Binder substitutions against an archaeal DUF6879 domain-containing protein

One helical glutamate stood out in the site on this archaeal DUF6879 domain-containing protein: the starting minibinder surrounded it with its opening loop and first two helices. Every structure and binding outcome here was computed, not measured.

Target sequence: MLRYFKNFKKYAFRLELLQEYKVDGEKKDFEDFLKTGKIKKEYNDEEYLIIKNAKDRNASMSRVHVFELPLTDYLKFEFKMYKFNELAGEKIFLLDKLDFEKINSNINFDFWLFDDKIVLKMNYDKEGRFLGFEEIRTDLRKFIELKDKLLSISKALKSIS

Starting binder: RRFYRLATMILASGADAAEELAELERMVAQAPGFEIELDEKDEDGLTIEEKLLKEMREERRRR

That glutamate was target E46. Elsewhere, the binder's strand paired with target I39 and K41, and its third helix lay against target F67, L71 and F79. Substitutions always refer to the binder and came in threes, so individual effects could only be inferred.

1. The first design combined R5T, E35W and E49V. R5, in helix 1, had salt bridges with target E16 and E78; E35, in the strand, had one with target K40; and E49, in helix 3, had one with target K76. Predicted affinity declined from the start. The pose shifted, T5 only grazed the target, W35 lay against target E42, Y43 and N44, and V49 met target F79. Losing the charge pairs probably outweighed the new packing.

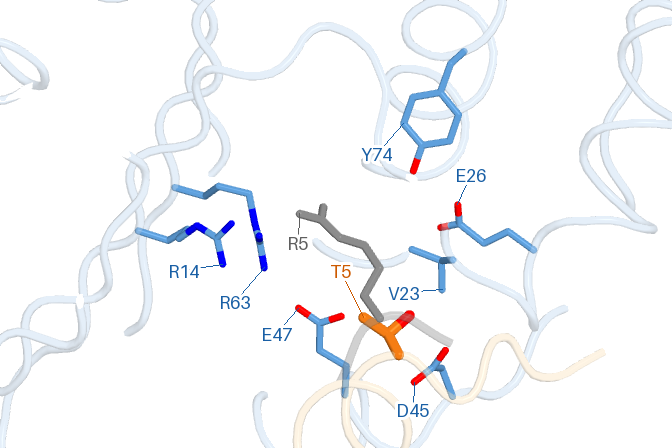
R5T near target R14, V23, E26 and R63, with the old side chain gray, the new one orange and target residues blue. These views use one predicted model apiece and draw its polar contacts as dashes; only those that persist from model to model count as bonds in the text.

2. Next came E20R, D39I and I48G. E20, in helix 2, hydrogen-bonded to the backbone of target M1, L2 and R3. D39, in the strand, paired with target K38, and I48, in helix 3, rested on target F79 and K80. Modelling suggested much poorer binding. No reliable pose emerged, so the cause was uncertain, though arginine cannot replace a carboxylate as a hydrogen-bond acceptor and glycine offers no side chain to bury.

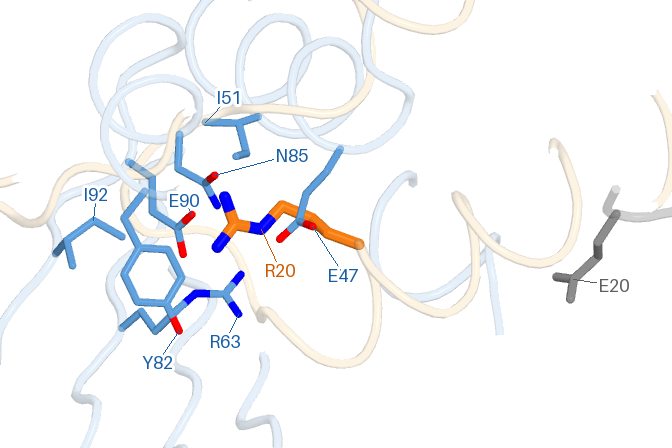
E20R, with the variant laid onto the earlier pose, near target E47, R63, Y82 and E90.

3. This design carried Y4E, A7D and E35L. Y4, in the opening loop, contacted target G25, E26, D29 and D45. Both it and helix 1's A7 made backbone hydrogen bonds to target E46, while E35 paired with target K40. I'd call this a predicted loser for binding. E4 touched only target V23, D7 brushed target F130, and L35 kept packing without the salt bridge. The acidic patch plausibly repelled the added carboxylates.

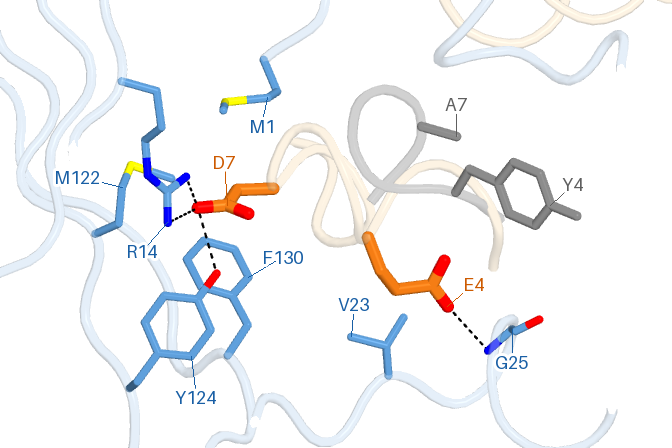
Y4E and A7D, with the old binder laid onto the new pose, near target V23, G25 and F130.

4. The substitutions were L6F, F34L and D42E. L6, in helix 1, sat against target F5, E46 and I50. Of the loop residues, F34 touched target N44, Y48 and F84, and D42 paired with target K80. Predicted affinity improved, making this the best design so far. F6 also reached target E47, L34 formed a backbone hydrogen bond with target Y43, and the longer E42 bridged both target K80 and K83. Each could have helped.

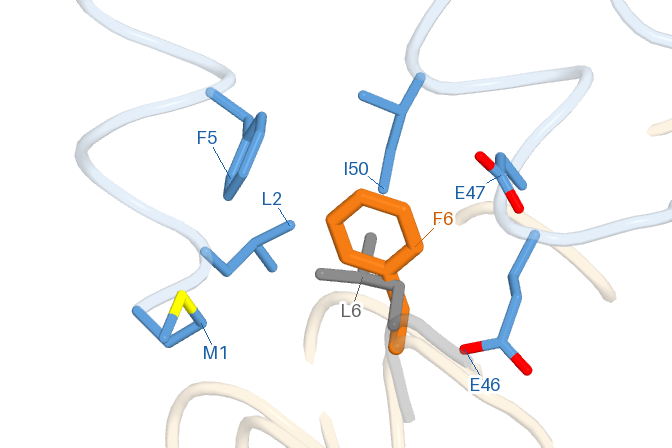
L6F beside target F5, E46, E47 and I50.

5. Design 4 received F3Y, M9Q and E40L. F3, in the opening loop, skimmed target G25; M9, in helix 1, lay on target M1 and F130; and loop residue E40 met target F33 and G37. The calculations suggested far poorer binding. Y3 remained peripheral, Q9 and L40 kept the old partners, and binder A7 lost its hydrogen bond to target E46. A polar glutamine may have suited its greasy surroundings poorly, but the contacts explained little.

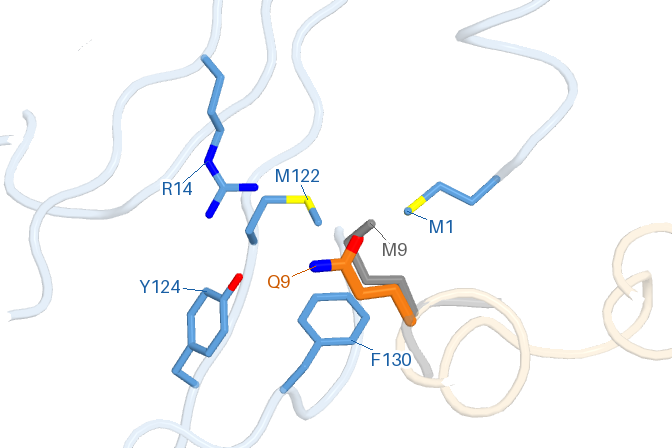
M9Q among target M1, M122, Y124 and F130.

6. Y4I, E23K and E49Q were made in design 4. There Y4 touched target G25, E23 in helix 2 paired with target K6, and E49 hydrogen-bonded to the backbone of target L71. I'd call this a heavy predicted loss. I4 reached target E26 and E46 and Q49 kept its hydrogen bond, but K23 made no lasting contact. Swapping an acid for a base beside a target lysine was a likely cost.

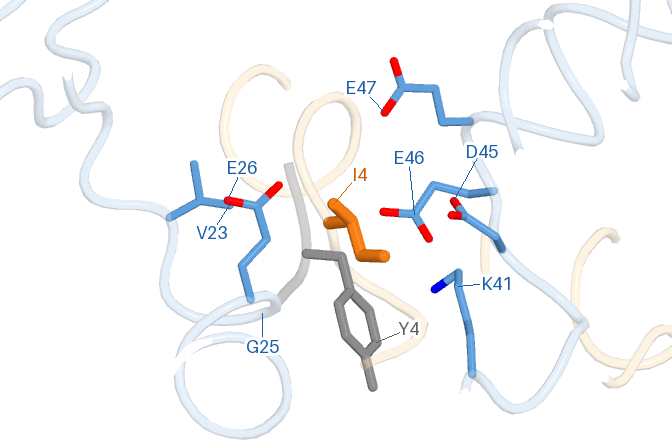
Y4I near target G25, E26 and E46.

7. This design applied F6L, T8E and L38K to design 4. F6 contacted target F5, E46, E47 and I50, and T8, also in helix 1, grazed target V23 and F130. L38, in the strand, paired backbones with target I39. Predicted affinity fell sharply. L6 retained only target F5 and I50, E8 gained hydrogen bonds but approached the like-charged target D24, and K38 lost the backbone pairing. Charge repulsion and a loosened strand may both have contributed.

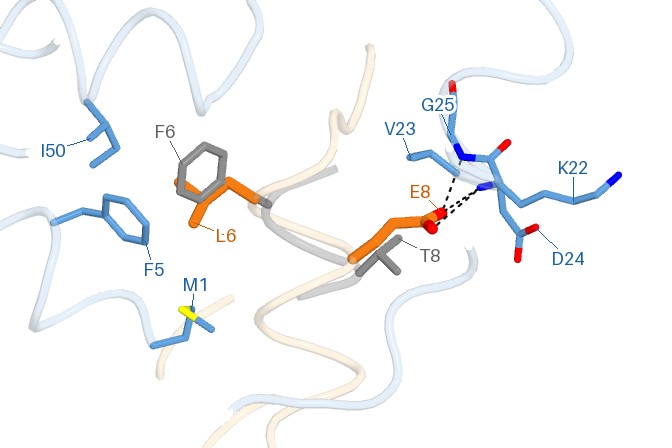
F6L and T8E near target F5, V23, D24, G25 and I50.

8. Y4F, E20D and L34A were tried on design 4. Y4 touched target G25, E20 hydrogen-bonded to the backbone of target M1, L2 and R3, and L34 to that of target Y43. Modelling suggested better binding, and this became the best design so far. F4 settled against target E26, D29, K41 and M81, perhaps more easily without a hydroxyl. D20 still bonded to target M1 and L2, and A34 kept its backbone bond, which apparently needed no large side chain. Binder R1 also gained a salt bridge with target E46.

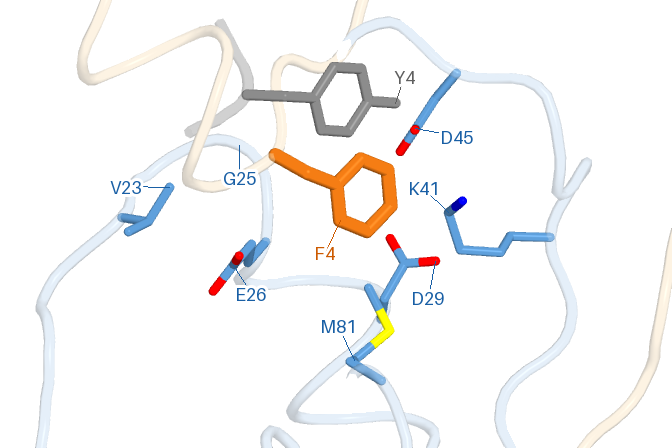
Y4F among target E26, D29, K41 and M81.

9. Design 8 received E37D, L38F and L53V. In the strand, E37 paired with target K38 and L38 nestled against target K80, K83 and F84. L53, in helix 3, covered target L69. I'd call this a clear loser, with much weaker predicted binding. D37 lost the salt bridge, F38 exchanged target K80 for L87, and V53 hardly reached target L69. The two shorter side chains probably fell short of their partners.

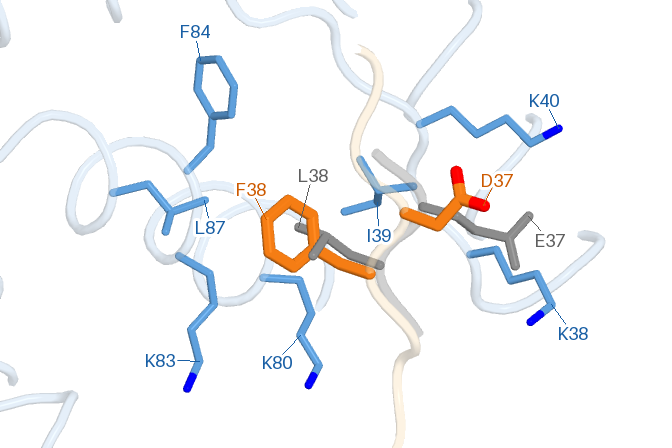
L38F and E37D near target K38, K40, K83, F84 and L87.

10. L38A, E42I and L52I were made in design 8. L38 held target I39, K80, K83 and F84; E42 bridged target K80 and K83; and L52, in helix 3, fitted among target F67, L71, L94 and I160. Predicted affinity dropped steeply. A38 kept only target F84, I42 lost both salt bridges, and I52 touched just target F67 and F79. Isoleucine branches closer to the backbone than leucine and may have fitted that pocket less well.

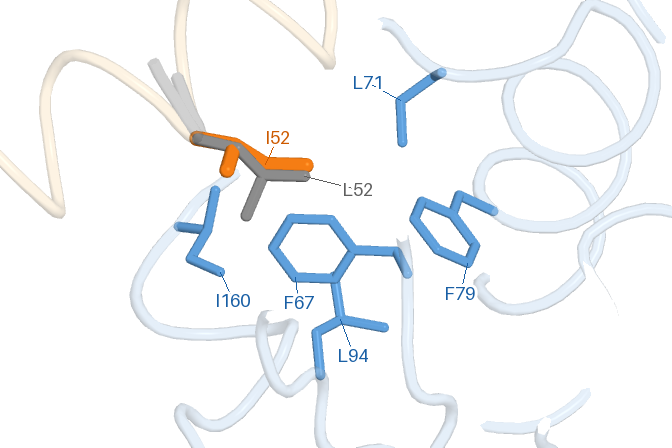
L52I among target F67, L71, F79, L94 and I160.

11. This design put A34F, L38A and I48Q into design 8. A34 and L38 paired backbones with target Y43 and I39, respectively, and I48 lay on target F79, K80 and L157. The calculations suggested far poorer binding, and no dependable pose was found. Phenylalanine had occupied position 34 at the start, so the lost hydrophobic side chains at 38 and 48 seemed likelier causes.

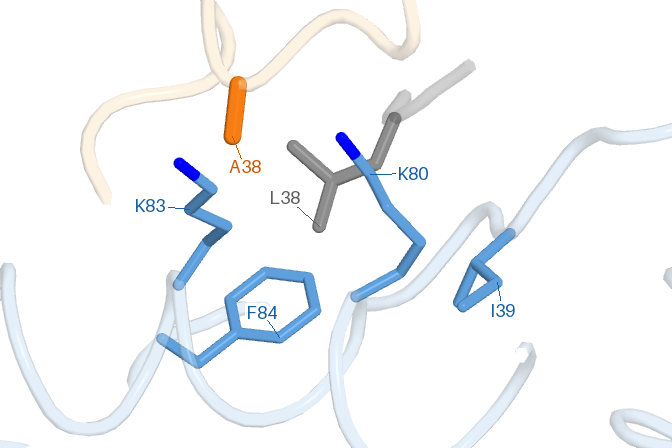
L38A, with the variant laid onto the earlier pose, near target I39, K80, K83 and F84.

12. R5Y, L24V and D39E were tried on design 8. R5 bridged target E16 and E78, L24 in helix 2 touched target L2 and E46, and D39 paired with target K38. I'd call this a large predicted setback. Y5 touched only target V23, V24 kept its partners, and E39 lost its salt bridge. As in design 1, a neutral residue at position 5 left the target's acids without their binder partner, which probably mattered despite the nearby target R14 and R63.

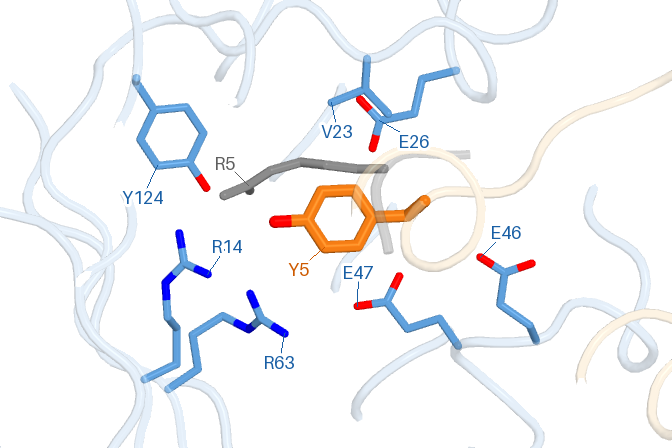
R5Y near target R14, V23, E26 and R63.

13. Design 8 received F3L, A34L and D39E. F3 skirted target V23, G25, E26 and E46, A34 bonded to the backbone of target Y43, and D39 paired with target K38. Predicted affinity declined greatly. L3 and L34 reproduced the old contacts, but E39 again missed the salt bridge, and binder E42 lost a hydrogen bond to target S161. Aspartate's length may have suited position 39, though these modest changes hardly explained so large a fall.

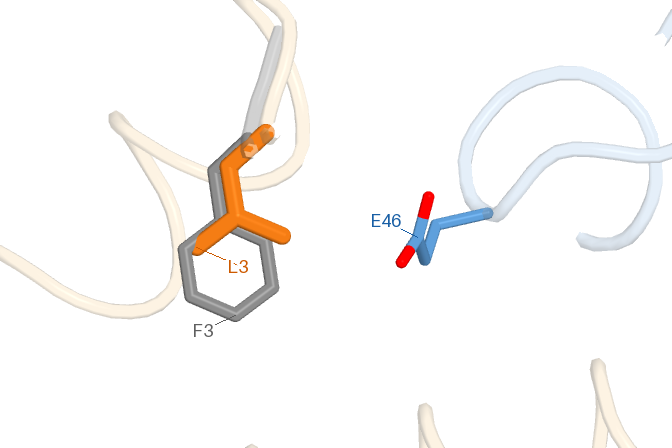
F3L beside target E46.

14. D20S, I36Y and I48V were made in design 8. D20 hydrogen-bonded to target M1 and L2, I36 in the strand rested on target Y43 and F84, and I48 touched target F79, K80 and L157. Modelling suggested much poorer binding. Y36 additionally reached target L87, but S20 lost the hydrogen bonds and V48 kept only target F79. The extra aromatic contact apparently could not offset those losses.

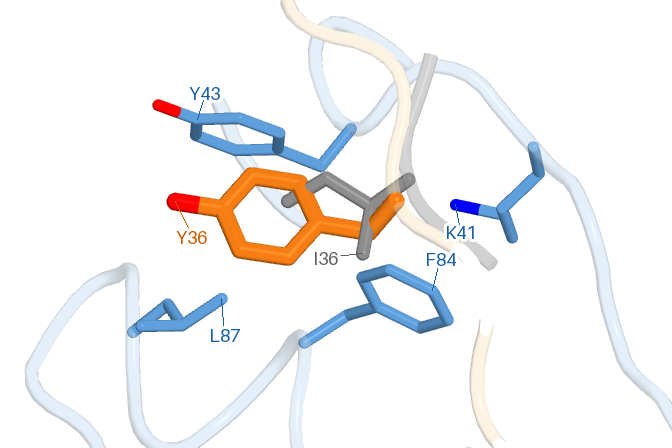
I36Y near target K41, Y43, F84 and L87.

15. This design introduced R2G, L24Q and K51E into design 8. R2, in the opening loop, paired with target D29; L24 lay against target L2 and E46; and K51, in helix 3, hydrogen-bonded to the backbone of target I160. I'd call this a severe predicted loss. No trustworthy pose resulted, leaving the reason open, although each substitution removed the chemistry behind an existing contact.

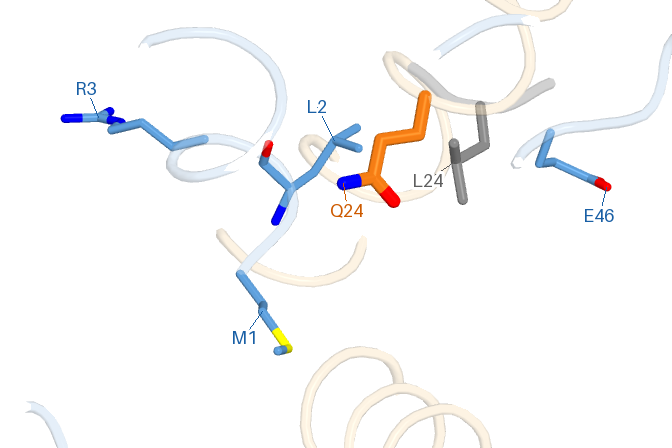
L24Q, with the variant laid onto the earlier pose, near target M1, L2, R3 and E46.

16. F6Y, S13E and E23V were tried on design 8. F6 sat against target F5, E47 and I50, loop residue S13 touched target M1 and F133, and E23 paired with target K6. Predicted affinity fell far below that of design 8. Y6 kept the same neighbors and E13 gained a hydrogen bond to target M1, but V23 lost the salt bridge, echoing design 6. Burying the tyrosine hydroxyl may have added a cost.

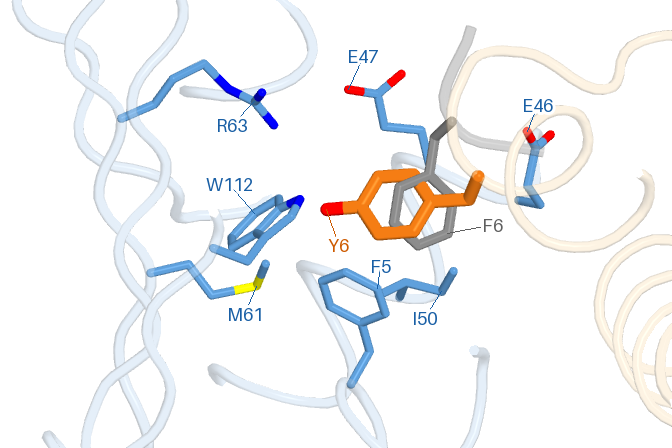
F6Y among target F5, E47, I50 and W112.

Design 8 was the best overall, with a confidently modelled interface and far better predicted binding than the start. It carried Y4F, L6F, E20D, F34A and D42E.

Final binder: RRFFRFATMILASGADAAEDLAELERMVAQAPGAEIELDEKEEDGLTIEEKLLKEMREERRRR

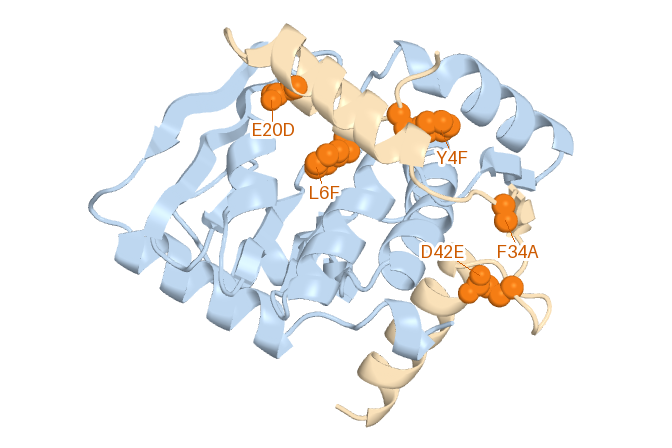
The final complex, with the target pale blue, the binder pale orange and side chains that differ from the start as orange spheres.

The predictions favored phenylalanine at binder positions 4 and 6, against target M81 and target F5 and I50, respectively. They also favored hydrophobic side chains of the right shape: binder L38 by target F84, I48 by target F79, and L52 in the pocket of target F67, L71 and L94. Alanine sufficed at position 34, where the backbone made the hydrogen bond.

Charges were best matched to their partners: binder R5 with target E16 and E78, D20 at the target's amino terminus, E23 with target K6, E37 and D39 with target K38, and E42 with target K80 and K83. With the caution that no substitution was tested alone, the predictions favored avoiding added acids at binder positions 4, 7 and 8, smaller or polar residues at 38 and 48, and the loss of established salt bridges.